Student: How does a small helical protein grip a site where greasy side chains, charges of both signs and exposed loop backbone lie side by side? Any polar group it buries must give up water and find a new partner. The target here is an ABC transporter domain-containing protein.

Its sequence is: MIKISEVYKTYNEGQVSEVKALNGINLNIAEGDYTVIVGSNGSGKSTLLNIIAGSVLPTSGTIMLDNENITKLPDHQRSKWLARVFQNPLSGTASGLSIIDNFRLAAIRTQPKGLKIGISDHFAQQVKDKIATLGLGLEDKINQQMGTLSGGQRQALTLLMSVMDSCKVILLDEPTAALDPRSANIVMQTADKIVKEFNLTAILITHNLKDAYTYGNRLIQMGEGQLMRDLNTAEKEKLQQNQLFEWFS

The starting design, a 90-residue minibinder, is: QFSAIEKFYYELEKDDEYRPVQQLAVLIRAYIDDRRFIRDDDDEDEDERREDRRLFQRIRQELIKNLRIVIKTHPDFRHDARELLNEILN

Modelled complex:
């Protein structure tokens, strides 16, 4: 699905403020993998996600998606395959538009088709039905402005929006970091449900080691711009939670 | 070939992933998509055409609002944001 080969990223190259954020990343993510990436601040995990998403280009190396070289494609062109959920719940949504209008925008993400695709009463009912699965009572508030919602409500809706159009890969960039524990649990459970339901390839970046232990079938530790550990499904199933905490001691 | 609107979208993506600039990118994309297709869809019924025009107006108004915020708060984008705002208003 995703093949990352010899990826380096250096900021401010040749200057005193030079930062080598990625130092030779080689990583293959198989279709259907739910990969969780952990690491301290400065480990390079956010830079790696940004490079996969196309918001940052690598200094050198290549990124392949299903045998297509996407290394130099900007993020809006990668949206054909990728959906991204940001740490800030306001990112990627129009806060001044209603919930239903945001879902209409999400439905046209992969190509321009005009705004009419989401106007029918059948579309509105499909959106209400999807929202009802969250158990948050939002299905009766689809005309409410997105900006009036709590961060947890926005993140849960953003997850549902990510699958309104075709999606092969979902990128979860610390999706619960700004949330209270109850909202964080709802968001993580929603993410797990949609990854399974749509057979998505998923990448989760998190500092929450309990979530890193609980979710996903592959676990990667990054440090100093490199992959330090890479546990497949069998290795992760054998991992005890206290062993995971020891990685950071 | 990218339009001036799409080129401006690229410049916005370099700034910050969740400030008003990020919301503007979503609105610009929606405005471009709607502008390209409204006139060429004659096989819609009247209720669908009316609802499409209403949705377009909501998107246009929100886009105008956010462009004015960018003009005030993002000097690097001020010229391009004003140019787009003038195009939308005319």
């Amino acid at each position: 699905m995703i093949k990352i080969s010899e990826v380096y990223k250096t900021y401010n190259e040749g200057q005193v403020s030079e930062v080598k954020a990625l130092n030779g990343i080689n990583l293959n993510i198989a279709e259907g993998d739910y990969t969780v990436i952990v690491g301290s601040n400065g480990s390079g995990k956010s830079t790696l996600l940004n490079i996969i998403a196309g918001s940052v280009l690598p200094t050198s190396g290549t990124i392949m998606l299903d045998n297509e070289n996407i290394t130099k494609l900007p993020d809006h062109q990668r949206s054909k395959w990728l959906a991204r959920v940001f740490q800030n719940p306001l990112s990627g949504t129009a806060s001044g538009l209603s919930i239903i209008d945001n879902f209409r925008l999400a439905a046209i993400r992969t190509q321009p088709k005009g705004l009419k695709i989401g106007i029918s009463d059948h579309f509105a009912q499909q959106v209400k039905d999807k929202i009802a699965t969250l158990g948050l009572g939002l299905e009766d508030k689809i005309n409410q402005q997105m900006g009036t919602l709590s961060g947890g409500q926005r993140q849960a809706l953003t997850l549902l929006m990510s699958v309104m159009d075709s999606c092969k890969v979902i990128l979860l960039d610390e999706p619960t970091a700004a949330l209270d524990p109850r909202s964080a649990n709802i968001v993580m459970q929603t993410a797990d449900k949609i990854v399974k339901e749509f057979n998505l390839t998923a990448i989760l970046i998190t500092h929450n080691l309990k979530d890193a232990y609980t979710y996903g079938n592959r676990l990667i530790q990054m440090g100093e711009g490199q992959l330090m550990r890479d546990l497949n499904t069998a290795e992760k199933e054998k991992l005890q939670q206290n062993q995971l905490f020891e990685w950071f001691s | 070939q990218f339009s001036a609107i799409e080129k401006f979208y690229y410049e916005l993506e370099k700034d910050d992933e969740y400030r008003p600039v990020q919301q503007l990118a979503v609105l610009i994309r929606a405005y471009i998509d709607d502008r390209r297709f409204i006139r060429d869809d004659d096989d819609e019924d009247e209720d669908e055409r009316r609802e499409d025009r209403r949705l377009f107006q909501r998107i246009r108004q929100e886009l105008i609002k956010n462009l004015r915020i960018v003009i005030k708060t993002h000097p690097d984008f001020r010229h391009d944001a004003r140019e787009l705002l003038n195009e939308i208003l005319n």

Tutor: Every structure and binding effect we discuss is computed, not measured. Each candidate adds mutations to the best design so far.

Student: True or false: E48I+E62V is predicted to bind less tightly than the starting design.

Tutor: True. On binder helix 3, E48 originally grazes target I119, while E62 rests against target G96 and L97 and hydrogen-bonds to the G96 backbone. Valine cannot make that bond, but the candidate has no reliable placement, so the cause stays open.

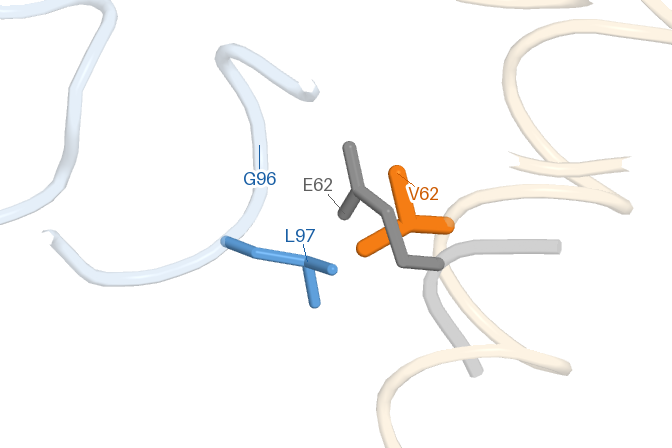
E62V beside target G96 and L97, with the old side chain gray, the new one orange and target residues blue. Dashes in these pictures mark polar contacts in a single prediction; the discussion ignores those that don't recur across predictions.

Student: How would you categorise E13S+E17K: affinity-enhancing, reducing or neutral?

Tutor: Neutral, as modelled, so the starting design stays. Serine on binder helix 1 removes a negative charge near target D75, while loop position 17 makes no lasting contact either way. Binder D52 also loses target I119.

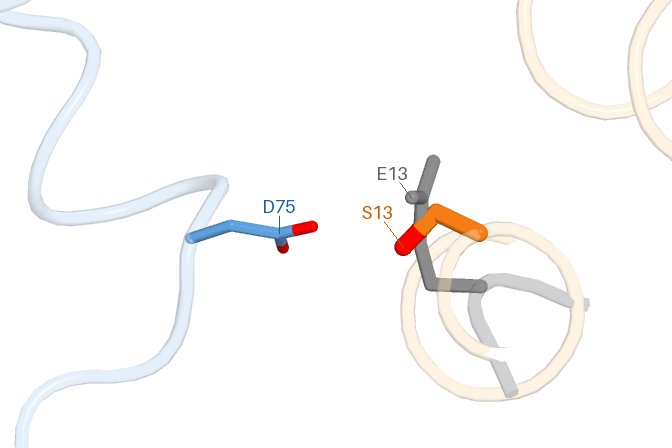
E13S beside target D75.

Student: Is Q23L+R36Y likely to harm binding?

Tutor: Yes, harm is predicted. On binder helix 2, Q23 hydrogen-bonds to target S95 and R36 just reaches target P112. The candidate finds no convincing pose. Losing the glutamine's bond may matter, though neither mutation is tested alone.

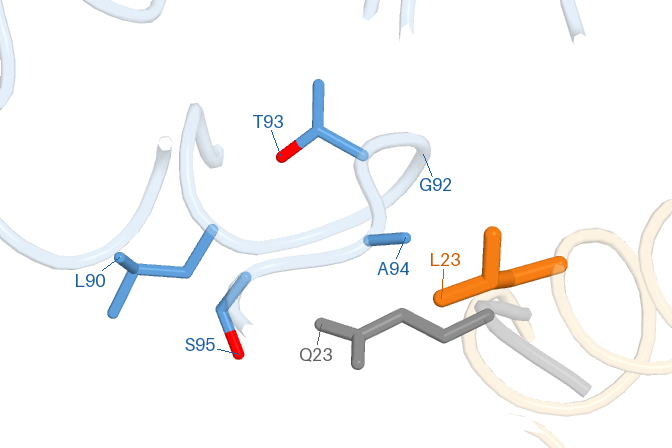
Q23L with target L90, G92, T93, A94 and S95.

Student: True or false: Y9Q+D33V loosens predicted binding.

Tutor: False; computed binding is roughly equal, and neither is kept. Binder position 9 lets go of target H76, while V33 nestles against target I108, which aspartate only skims. The binder shifts, so its Q23 gains backbone hydrogen bonds while its L27 and D52 lose packing. These changes may cancel.

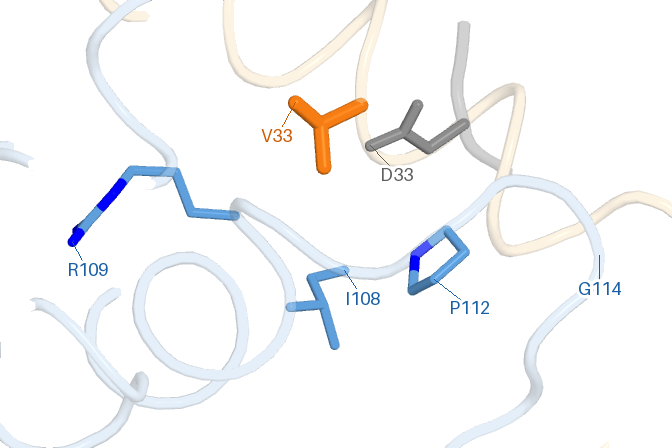
D33V with target I108, R109, P112 and G114.

Student: Does R29L enhance affinity, reduce it or leave it alone?

Tutor: It reduces predicted affinity. R29, on binder helix 2, has no stable target contact here, yet with leucine the binder cannot be placed confidently. The contacts don't explain this.

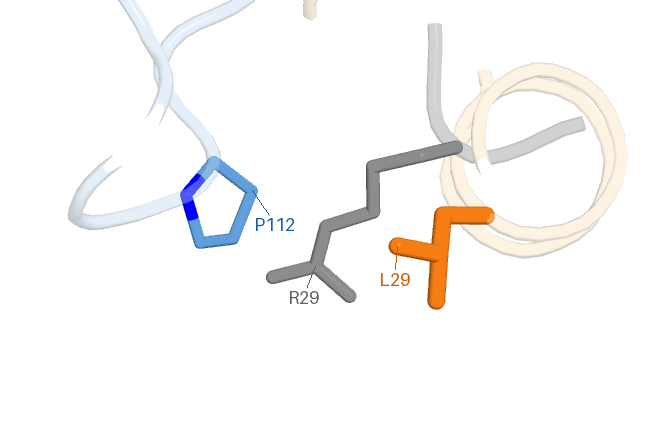
R29L, laid onto the earlier design's pose, with target P112.

Student: Would you expect A30G+D52L to hurt binding?

Tutor: No, it is predicted to help, and this becomes the best design so far. On binder helix 3, D52 touches only target I119, whereas leucine also reaches L115 and K116. On helix 2, glycine eases off target L105, and the pose moves. Leucine plausibly suits that largely nonpolar patch better than a carboxylate, but either mutation could be responsible.

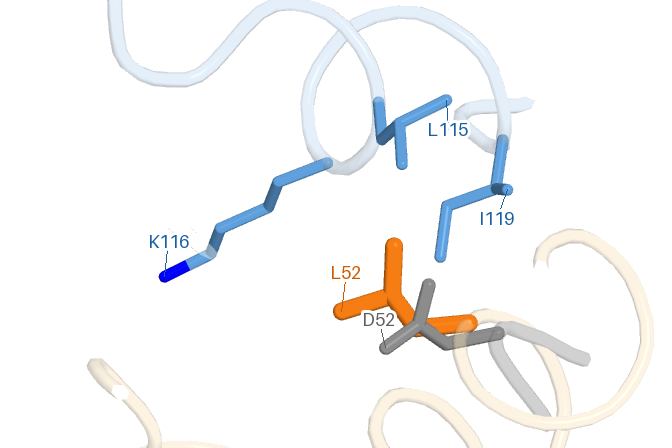
D52L with target L115, K116 and I119.

Student: True or false: Y9R+E62V is modelled as binding less tightly than that design.

Tutor: False; predicted binding is about the same, so we leave it. Binder R9 keeps tyrosine's contact with target H76, adding a hydrogen bond there and a salt bridge to D75. V62 still lies against target G96 and L97 but lacks the backbone bond, perhaps offsetting those gains.

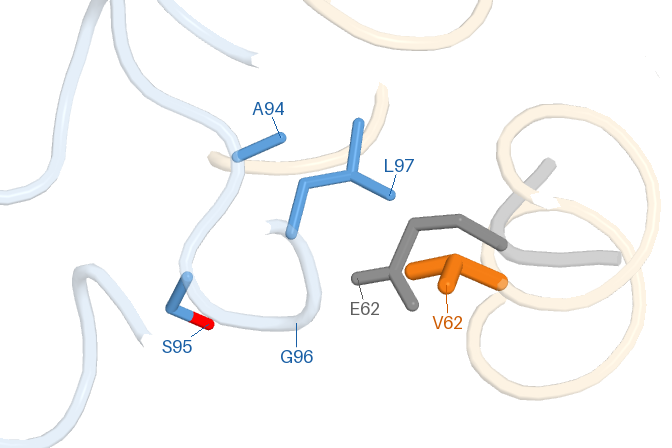
E62V with target A94, S95, G96 and L97.

Student: Which category fits L55E+E62V: enhancing, reducing or neutral?

Tutor: Reducing, with a large predicted loss and no trustworthy pose. Binder L55, on helix 3, lies against target R104 and L115. Glutamate would bring a charge into that packing, near target D101. Since E62V is tolerated alongside Y9R despite its lost bond, L55E is the likelier culprit, though unproven.

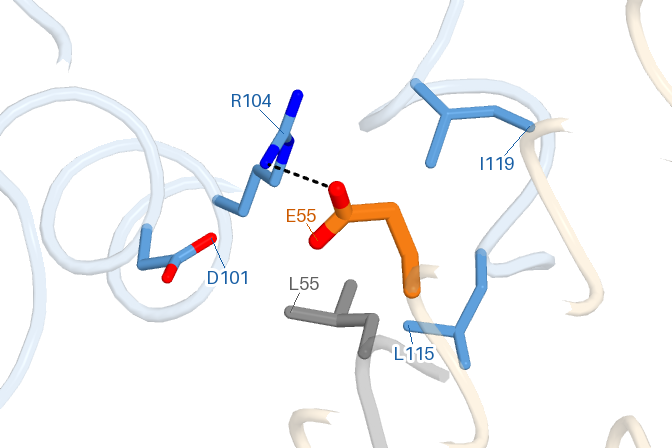
L55E with target D101, R104, L115 and I119.

Student: Is Y9R+I59V likely to be harmful?

Tutor: No, the predicted effect is beneficial, and both carry forward. On binder helix 3, I59 only brushes target L97, L105 and L115, while the smaller valine settles onto L105 in a shifted pose. Binder L27 regains target L97, although R9 now hardly reaches target H76, and L52 and L55 lose target L115. The gain may come from reseating the helices.

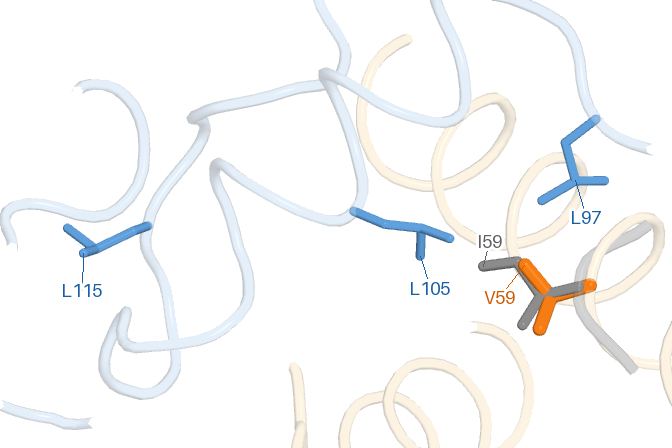
I59V with target L97, L105 and L115.

Student: True or false: R29F+E44Q weakens predicted binding.

Tutor: True. Binder R29 by now leans on target R109, and phenylalanine does likewise. Loop residue 44 loses its faint touch on target G114 and K116, and binder Y10 leaves target D75. These small changes give no clear explanation.

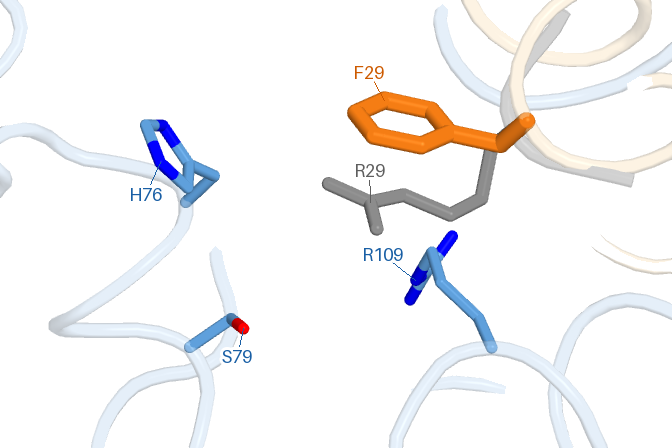
R29F with target H76, S79 and R109.

Student: Where does Y10F+L55Y fall: enhancing, reducing or neutral?

Tutor: It lowers computed affinity. Binder position 10, on helix 1, moves from target D75 to P74 and H76. Y55 keeps leucine's contacts with target D101 and R104 and adds I119, but the pose changes and binder V59 loses target L105. The larger ring may prop helix 3 away, though Y10F could also contribute.

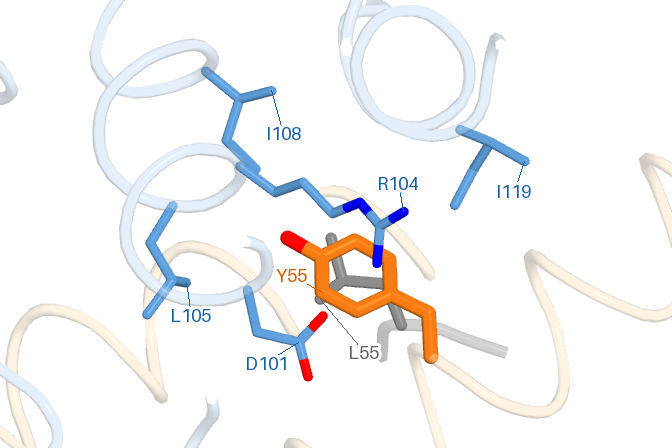
L55Y with target D101, R104, L105, I108 and I119.

Student: Is R19E+E62V likely to damage binding?

Tutor: No, binding is predicted to improve, making this the best design so far. On binder helix 2, R19 has no steady partner, whereas glutamate lies against target L90 and hydrogen-bonds to S95. V62 retains target G96 but drops L97. The new hydrogen bond is a plausible contributor, but the pair shares the credit.

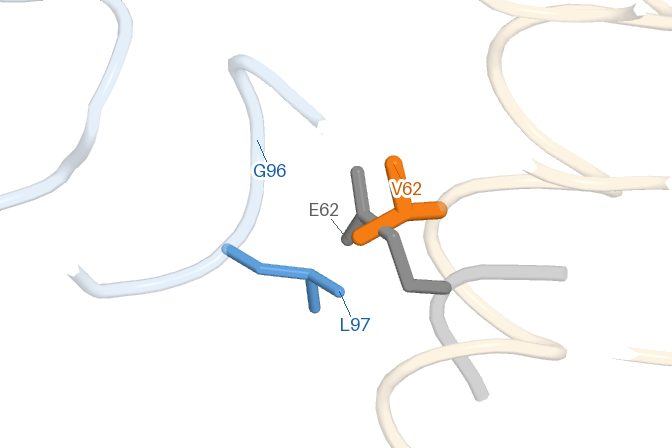
E62V with target G96 and L97.

Student: True or false: adding V62Y gives weaker modelled binding.

Tutor: True, far weaker in the prediction. Valine touches target G96; tyrosine adds A94, L97 and a hydrogen bond to the S95 backbone. However, the binder moves, its Q23 loses packing against target A94 and S95, and its V26 loses target T93. The ring seems to win its contacts by displacing helix 2.

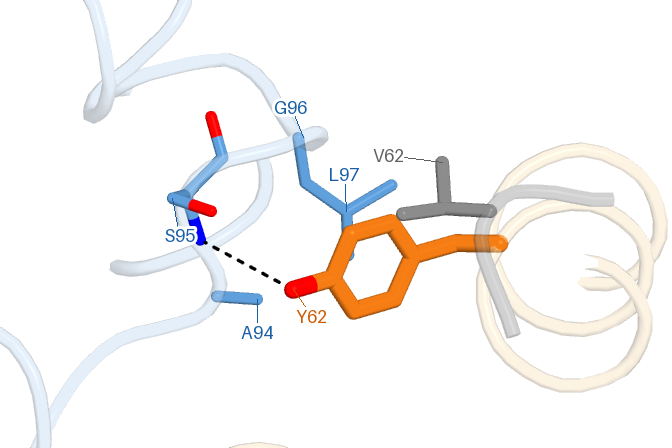
V62Y with target A94, S95, G96 and L97.

Student: How would you classify the effect of E19W on affinity?

Tutor: As a large predicted reduction. Binder E19 engages target L90 and S95, while the tryptophan candidate has no dependable pose. An indole cannot accept a hydrogen bond as glutamate does, and it may be harder to accommodate than the flexible arginine originally there.

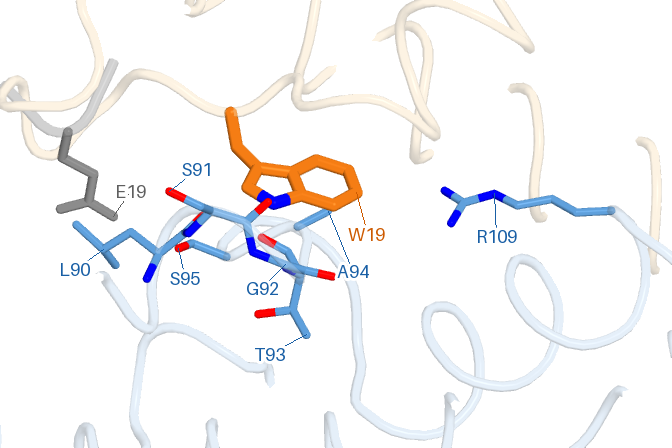
E19W, laid onto the earlier design's pose, with target L90 through S95 and R109.

Student: Should we expect harm from R39A+E48I?

Tutor: Yes, computed binding weakens. Alanine on binder helix 2 gives up arginine's contact with target K113. Binder E48 now hydrogen-bonds to the backbone of target I117, G118 and I119, whereas isoleucine merely rests against K116 and I119. The salt bridge from binder D45 to target K116 also disappears. Nonpolar contact seems a poor substitute for these polar links.

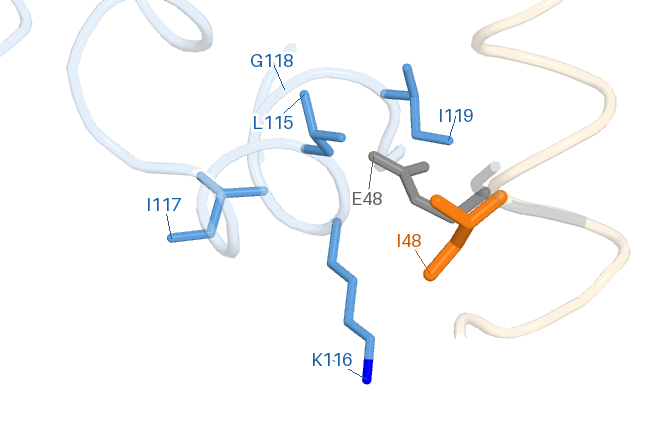
E48I with target L115 through I119.

Student: True or false: D34V is expected to bind less tightly than the best design so far.

Tutor: False; it is predicted to bind more tightly, and is kept. On binder helix 2, aspartate only skirts target L105 and I108, while valine packs against I108. Elsewhere, binder F56 loses target I108 and binder F2 gains target H76. This lone mutation earns the credit, probably because it replaces a charge beside hydrocarbon side chains.

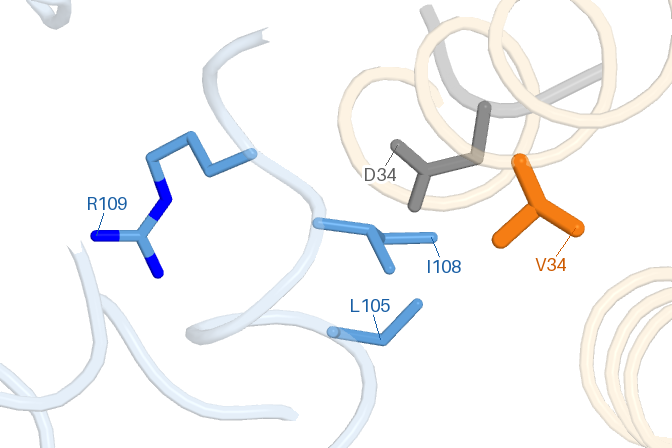
D34V with target L105, I108 and R109.

Student: Is Q23R+E48Q affinity-enhancing, reducing or neutral?

Tutor: Strongly reducing, by prediction. Binder Q23 hydrogen-bonds to the backbone of target L90, T93 and S95 and to the S95 side chain; arginine scarcely reaches S95. Q48 trades glutamate's bonds with target I119 and S120 for a bond to the L115 backbone. Disturbing both polar anchors probably explains the loss, though their shares are unknown.

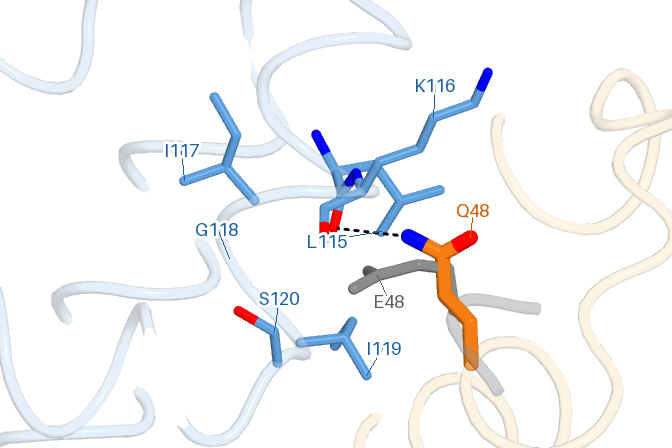
E48Q with target L115 through S120.

Student: Which design comes out best overall?

Tutor: The one carrying Y9R+R19E+A30G+D34V+D52L+I59V+E62V. Its predicted binding is far better than the starting design's, and its interface is modelled with confidence.

Its sequence is: QFSAIEKFRYELEKDDEYEPVQQLAVLIRGYIDVRRFIRDDDDEDEDERRELRRLFQRVRQVLIKNLRIVIKTHPDFRHDARELLNEILN

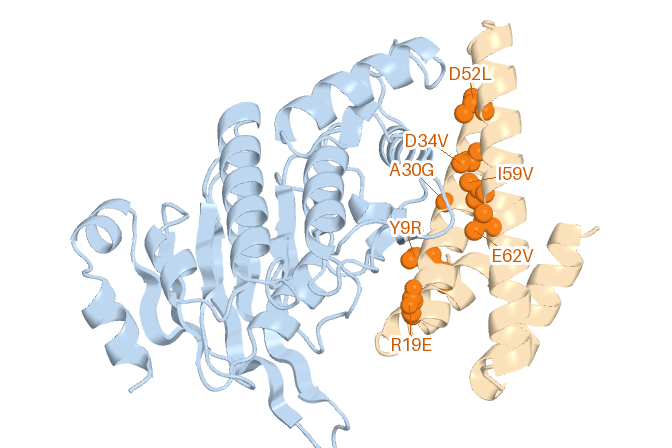
The final complex, with the target pale blue, the binder pale orange and side chains that differ from the start as orange spheres.

Student: So what does this target want from a binder?

Tutor: The predictions favor modest aliphatic side chains along binder helices 2 and 3. V26, L27 and V62 cover the target loop from G92 to L97, V34 meets target I108, V59 meets target L105, L52 meets target I119, and L55 lies against target D101 and R104. Among the retained mutations, only D34V shows its benefit alone.

They also favor polar groups that fit the target's loops: glutamine at binder position 23 for the backbone of target L90, T93 and S95, glutamate at 48 for target I119 and S120, and glutamate at 19 beside target L90. Binder R9, E51 and R58 add salt bridges to target D75, R104 and D101 respectively, though their separate worth is untested.

They disfavor tryptophan at binder position 19, tyrosine at 62 and, for unclear reasons, leucine at 29. Paired mutations also caution against glutamate or tyrosine at 55, and against replacing Q23 or E48. Above all, avoid bulk that gains contacts for one residue while pulling its neighbors off the target.